Scientist: A loop tyrosine on our target, the C-deglycosylation enzyme beta subunit from Microbacteriaceae, meets both a helix and a strand of a 69-residue minibinder.

The target is: MFDRYIIVEDTLRNVEGDDAVTGYAVDTRIGYYRGLGLSMVDFDLEVDGQPIPKDRITFRVHDTDYPATSLGDVYDDRWGFGEAATLIVDQPGGLASGEHEVHYHQRLRISYLPVPSQNDDTKVMSVAG

The starting binder is: GFSWERESPNSVTIFIPNENTPLKEIERYVDRVLRYFYYIKLLTKPLKVRLVTKEGEELEFQVAKPDLQ

Predicted starting complex, target first:
Amino acid sequence: MFDRYIIVEDTLRNVEGDDAVTGYAVDTRIGYYRGLGLSMVDFDLEVDGQPIPKDRITFRVHDTDYPATSLGDVYDDRWGFGEAATLIVDQPGGLASGEHEVHYHQRLRISYLPVPSQNDDTKVMSVAG
Amino acid sequence: GFSWERESPNSVTIFIPNENTPLKEIERYVDRVLRYFYYIKLLTKPLKVRLVTKEGEELEFQVAKPDLQ
Repeated sequence: MFDRYIIVEDTLRNVEGDDAVTGYAVDTRIGYYRGLGLSMVDFDLEVDGQPIPKDRITFRVHDTDYPATSLGDVYDDRWGFGEAATLIVDQPGGLASGEHEVHYHQRLRISYLPVPSQNDDTKVMSVAG
Repeated sequence: GFSWERESPNSVTIFIPNENTPLKEIERYVDRVLRYFYYIKLLTKPLKVRLVTKEGEELEFQVAKPDLQ
């Protein structure tokens, strides 16, 4: 259940648009014991050692998409404990088939906490050919 | 069942019965432990919380005083 909890195992995959692979996705979970408002959530993503700019990331939760760059302005939606959210990366052609290393750093603004609550996860996952 | 152990003045480990424990039960128990520290023992500092199963799996996070119901 909790072993390296914030990256969902085996969820790295390419994403297709109309005629081509337009990027890739990975699923994540909140690193807290309850849900939080989306405005409290921030993160950094690295794939194969490369930091992914936030302007290339869409945060999708319960079928609603938010630009990662504007997540901090979302005051009327929440991320539940145990609920998966998908990070969708805009990268034409996606990832090559095979193994990739995903590093995910999550920061949560908890009420009355003077600094964000932080959590890290790193997983090696495969993309099918 | 659930139990907890204080590791230091600023940290607590909460033991989860098993990997199949419903998440709502985990949330409720963590809330009880935090209310004990912040409203009974009158803790004023942030607390680092580690949730652990018998399988050794863990989730770690930081908290401050929880809101009252």

Colleague: Every structure and binding effect here comes from computation, not measurement. Each trial edits the baseline, the best binder so far. Edited residues are the binder's, and their contact partners are the target's.

Scientist: First come aspartate 31 to threonine and alanine 64 to glycine. Asp31 hydrogen-bonds to Tyr33, that loop tyrosine, and salt-bridges Arg34; Ala64 touches Tyr112 and Leu113. Could this weaken the interaction?

Colleague: Yes, the predicted weakening is large. No reliable pose emerges, so neither edit can be singled out.

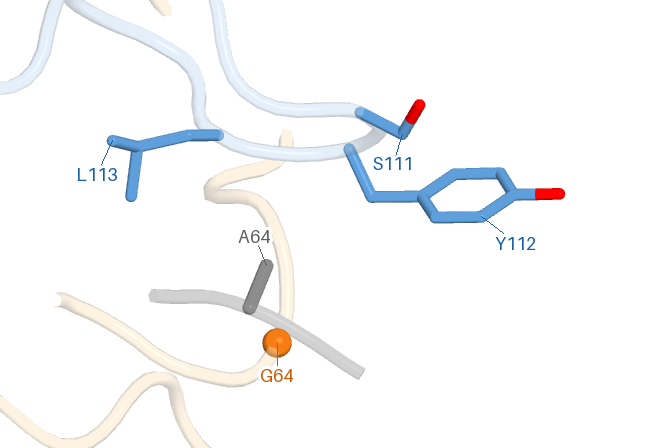
Alanine 64 to glycine, overlaid on the baseline pose near Tyr112 and Leu113, with old side chains gray, new ones orange and target residues blue. In every panel, a dashed line is a polar contact in that particular model; the description keeps to bonds found in a majority of the models.

Scientist: Leu23 touches Phe81, and Phe61 touches Tyr32 and Tyr33. Would leucine 23 to arginine with phenylalanine 61 to leucine bind less well?

Colleague: Yes, far less well in the prediction, with no dependable pose. Added charge or a lost ring may spoil the aromatic packing.

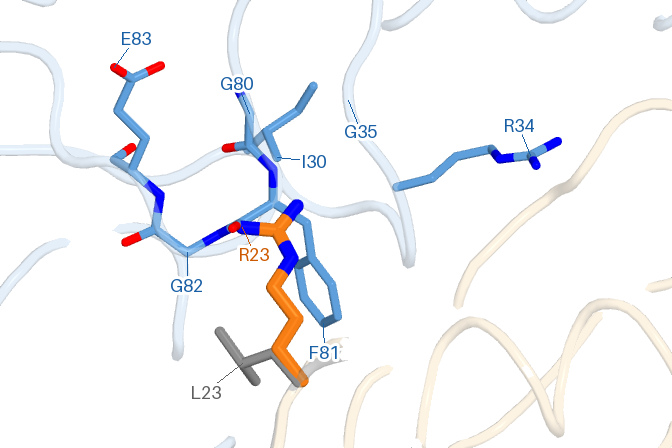
Leucine 23 to arginine, overlaid on the baseline pose near target Arg34 and Phe81.

Scientist: Characterise glutamate 19 to isoleucine with aspartate 31 to methionine. Glu19, in a loop, grazes Met1; helical Asp31 holds Tyr33 and Arg34.

Colleague: Neutral: predicted binding is about the same, and the baseline stays. Ile19 has no lasting contact, and binder Glu27 leaves Tyr33. Met31 lies against Tyr33 without the polar bonds, suggesting those are dispensable.

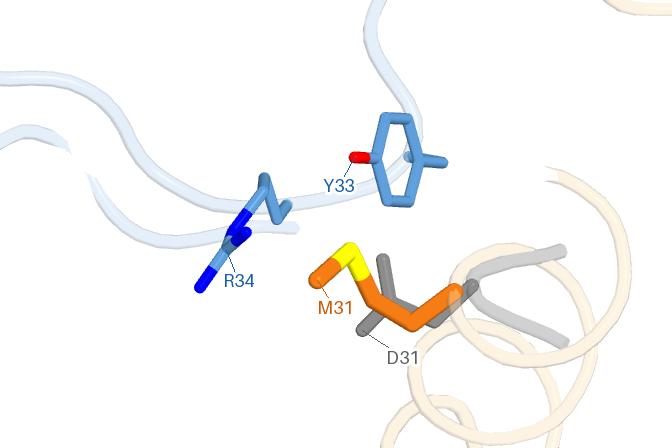
Aspartate 31 to methionine, with target Tyr33 and Arg34.

Scientist: Predict the outcome of glutamate 58 to leucine with leucine 59 to tryptophan. On the fourth strand, Glu58 skims Phe2, Asp3 and Arg4, while Leu59 meets Phe2, Tyr5 and Gly31.

Colleague: Complex formation is predicted to be disfavoured. The pose is uncertain, but tryptophan may be too bulky there.

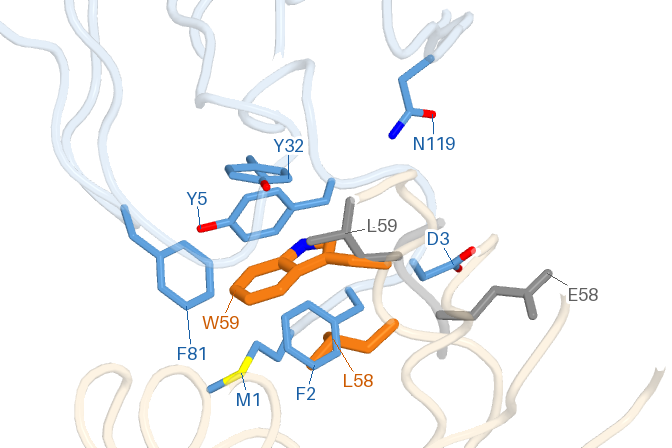
Glutamate 58 to leucine and leucine 59 to tryptophan, overlaid on the baseline pose near target Phe2 and Tyr5.

Scientist: Is leucine 51 to tyrosine with leucine 59 to asparagine worse at binding? Both strand leucines touch Phe2.

Colleague: Yes, it is computed to be far worse, with no clear placement. Making both positions more polar may disrupt a hydrophobic patch.

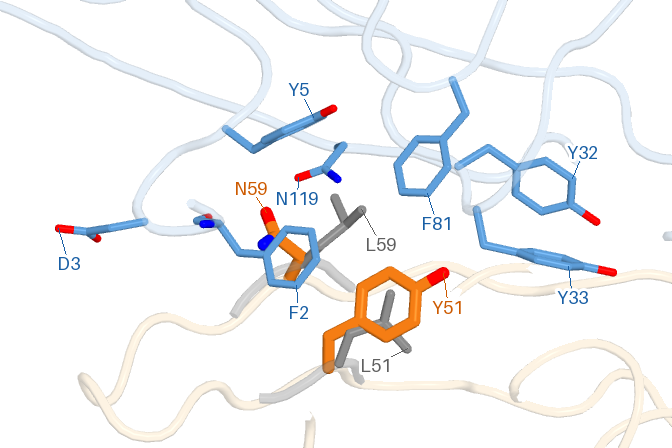
Leucine 51 to tyrosine and leucine 59 to asparagine, overlaid on the baseline pose near target Phe2 and Tyr5.

Scientist: Could glutamate 19 to lysine with glutamate 27 to glutamine weaken the interaction? Glu19 grazes Met1; helical Glu27 touches Tyr33 and salt-bridges Arg34.

Colleague: Unlikely; it is predicted to strengthen it, and becomes the baseline. Gln27 hydrogen-bonds to Tyr33's backbone and touches Tyr33 and Phe81. Lys19 has no steady partner, and binder Val63 eases off Tyr32. A neutral amide may suit these rings better, though neither edit is isolated.

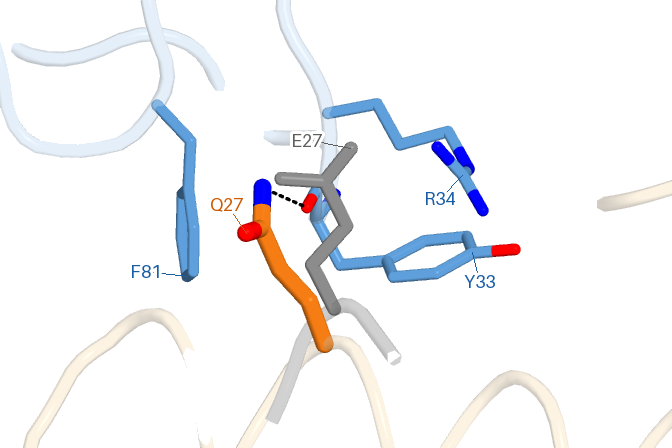
Glutamate 27 to glutamine, with target Tyr33, Arg34 and Phe81.

Scientist: Gln62 touches Leu113 and makes a backbone hydrogen bond to Ser117; Val63 brushes Tyr32, Tyr33 and Leu113. Would glutamine 62 to leucine with valine 63 to alanine bind less well?

Colleague: Yes, less well, as modelled. Leu62 keeps Leu113 but loses the hydrogen bond, Ala63 only grazes Tyr112, and binder Ala64 leaves Leu113. The strand's end may be loosening.

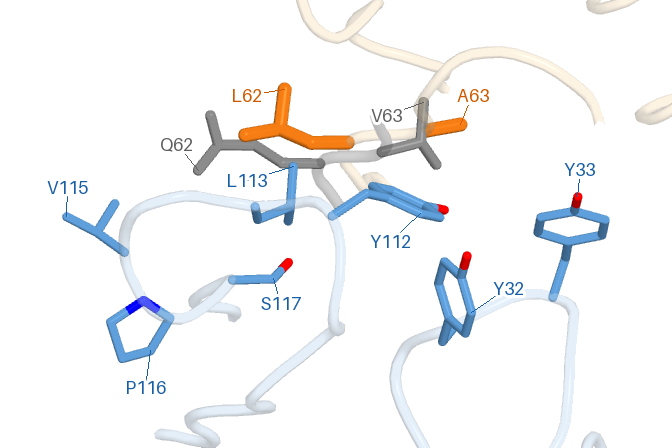
Glutamine 62 to leucine and valine 63 to alanine, with target Tyr112, Leu113 and Ser117.

Scientist: Characterise leucine 23 to alanine with glutamate 58 to methionine. Leu23 touches Phe81. Glu58 now touches Phe2, salt-bridges Arg4 and pairs backbones with Asp3 and Tyr5.

Colleague: Favourable: predicted binding improves, and both edits carry forward. Ala23 still reaches Phe81, and Met58 rests against Tyr5, keeping that backbone bond. Binder Gln27 and Asp31 lose contacts with Tyr33, but Lys19 now salt-bridges Asp3 and hydrogen-bonds to Arg4's backbone, which may explain the gain.

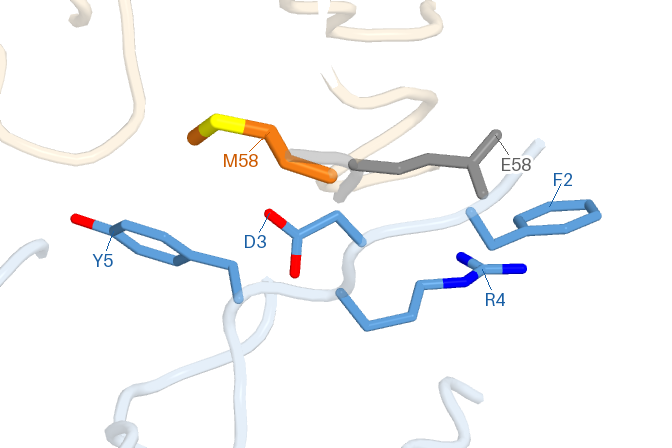
Glutamate 58 to methionine, with target Phe2 through Tyr5.

Scientist: Predict the outcome of isoleucine 26 to methionine with glutamine 27 to tryptophan. Both helix residues touch Phe81, and Gln27 also meets Arg34.

Colleague: Complex formation is predicted to be strongly disfavoured. Without a trustworthy pose, crowding is only a guess.

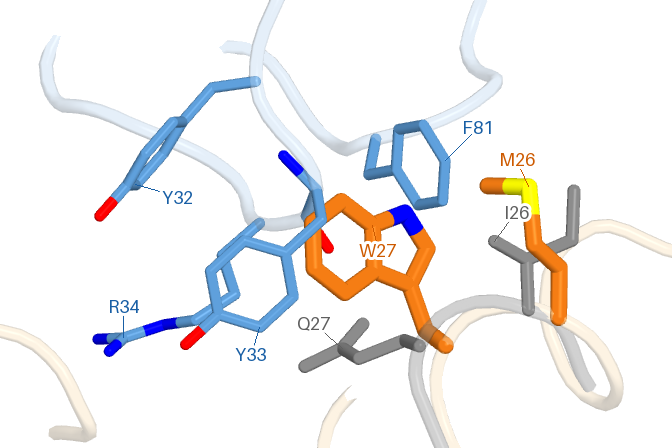
Isoleucine 26 to methionine and glutamine 27 to tryptophan, overlaid on the baseline pose near target Arg34 and Phe81.

Scientist: Is alanine 23 to tryptophan with glutamate 60 to valine worse at binding? Ala23 touches Phe81; Glu60 skims Arg4 and Asn119.

Colleague: Yes, far worse by prediction. Trp23 spreads over Tyr5, Arg29, Phe81 and Gly82, and Val60 grazes Asn119. Binder Lys19 loses its links to Arg4, Tyr5 and Glu9, perhaps displaced by the ring.

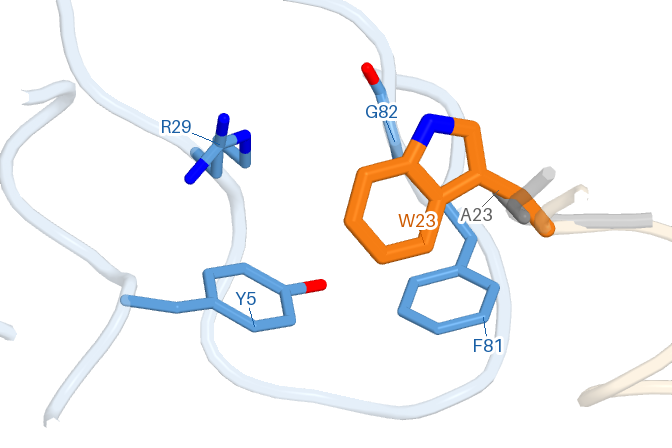
Alanine 23 to tryptophan, with target Tyr5, Arg29 and Phe81.

Scientist: Could glutamine 27 to phenylalanine with valine 63 to tryptophan weaken the interaction? Gln27 touches Arg34 and Phe81; Val63 now touches Tyr33.

Colleague: Yes, weakening is expected. Both new rings meet Tyr33, and Phe27 keeps Arg34 but not Phe81. Binder Lys19 also leaves Tyr5, and these losses may outweigh the added packing.

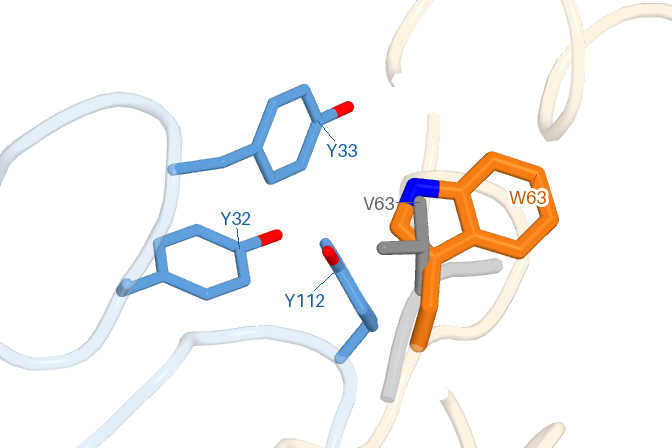
Valine 63 to tryptophan, with target Tyr32, Tyr33 and Tyr112.

Scientist: Would lysine 24 to glutamate with valine 63 to alanine bind less well? Helical Lys24 has no regular partner; Val63 touches Tyr33.

Colleague: No, it is predicted to bind better, giving a new baseline. Glu24 also lacks a partner, and Ala63 merely brushes Tyr33 and Tyr112, so the contacts don't explain it. Ala63 fared worse alongside Leu62, so context seems to matter.

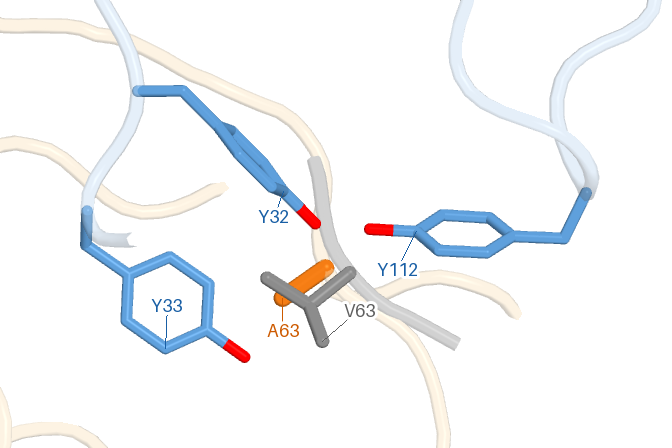
Valine 63 to alanine, with target Tyr32, Tyr33 and Tyr112.

Scientist: Characterise alanine 23 to tryptophan with leucine 59 to glutamate. Ala23 touches Phe81; Leu59 touches Tyr5 and Gly31.

Colleague: Unfavourable: predicted binding suffers greatly, and the pose is unresolved. Burying a charge may be costly, though Trp23 also featured in an earlier large loss.

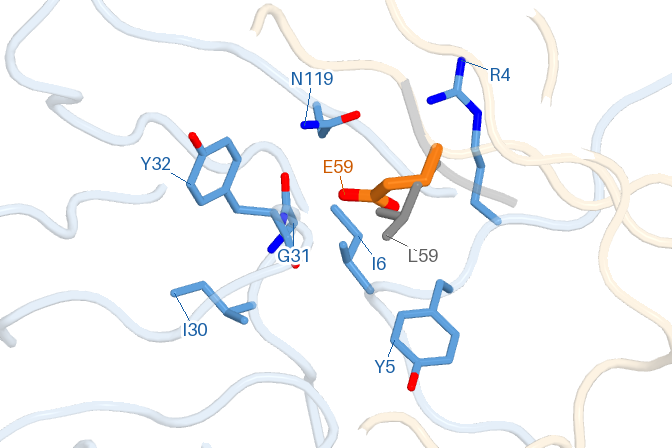
Leucine 59 to glutamate, overlaid on the baseline pose near target Tyr5 and Gly31.

Scientist: Predict the outcome of lysine 19 to asparagine with phenylalanine 61 to arginine. Lys19 salt-bridges Asp3 and Glu9; Phe61 lies against Tyr32 and Tyr33.

Colleague: Complex formation is predicted to be heavily disfavoured, with no convincing pose. Losing the salt bridges, the aromatic packing or both could be responsible.

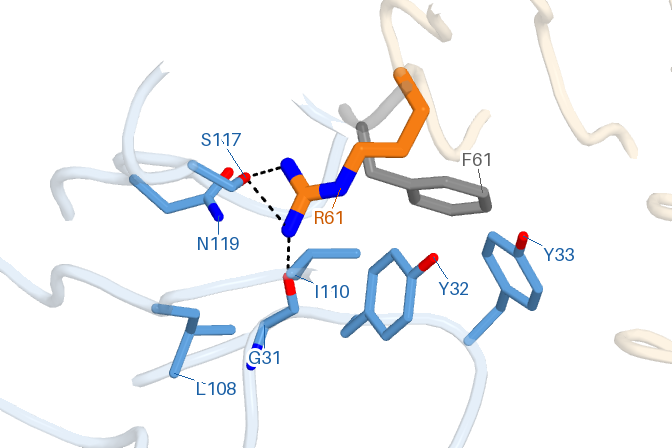
Phenylalanine 61 to arginine, with target Tyr32 and Tyr33.

Scientist: Is isoleucine 26 to tryptophan with glutamine 62 to serine worse at binding? Ile26 touches Phe81, and Gln62 touches Leu113.

Colleague: Yes, it is modelled as far worse. Trp26 reaches Tyr33 and Phe81, while Ser62 only skims Tyr32 and Ser117. The binder shifts, perhaps pushed by the larger ring, and its Lys19 loses Asp3 and Arg4.

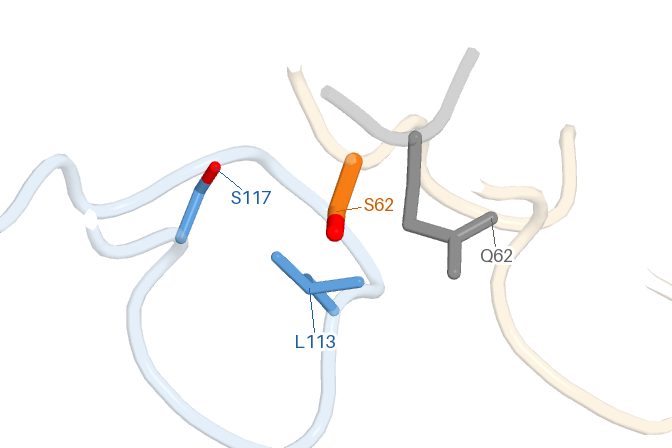
Glutamine 62 to serine, with target Leu113 and Ser117.

Scientist: Could methionine 58 to glutamate with alanine 64 to phenylalanine weaken the interaction? Met58 rests against Tyr5, and Ala64 against Tyr112.

Colleague: Yes, a large loss is predicted. Glu58 touches Phe2 and pairs backbones with Asp3 and Tyr5, and Phe64 adds a backbone hydrogen bond to Tyr112. Yet binder Lys19 again loses Asp3 and Arg4, possibly because Glu58 competes for its charge.

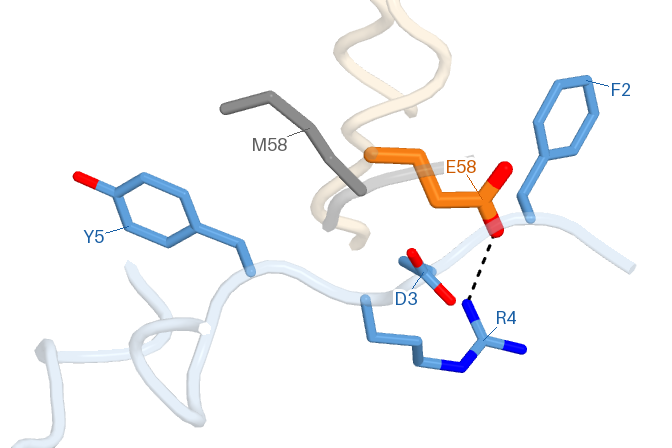
Methionine 58 to glutamate, with target Phe2 through Tyr5.

Scientist: Which design is best overall?

Colleague: The baseline carrying Lys19, Ala23, Glu24, Gln27, Met58 and Ala63, which is predicted to bind far better than the start.

Its sequence is: GFSWERESPNSVTIFIPNKNTPAEEIQRYVDRVLRYFYYIKLLTKPLKVRLVTKEGEMLEFQAAKPDLQ

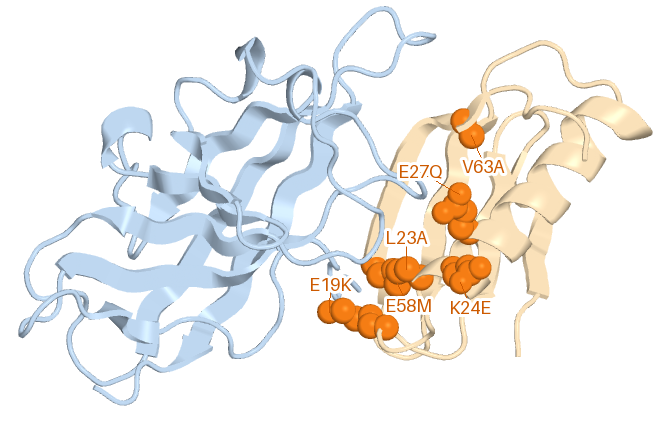
The final complex, with the target pale blue, the binder pale orange and changed side chains as orange spheres.

Scientist: What does this target want from a binder?

Colleague: The predictions favour hydrophobic cover for its aromatic rings. On the binder's helix, Ala23 and Ile26 meet Phe81, joined by neutral Gln27, while Val30 and Leu34 meet Tyr33. On its strand, Met58 and Leu59 cover Tyr5, Phe61 covers Tyr32 and Tyr33, and small Ala64 meets Tyr112.

They also favour polar anchors: backbone pairing from binder Glu57 and Met58 to the target's first residues, and a lysine at binder position 19 that reaches Asp3 and Glu9.

They disfavour variants with tryptophan at binder positions 23, 26, 27 or 59, or with polar or charged replacements at 59 or 61, although paired edits leave individual blame uncertain. New contacts that came at the expense of the binder's Lys19 repeatedly accompanied weaker predicted binding.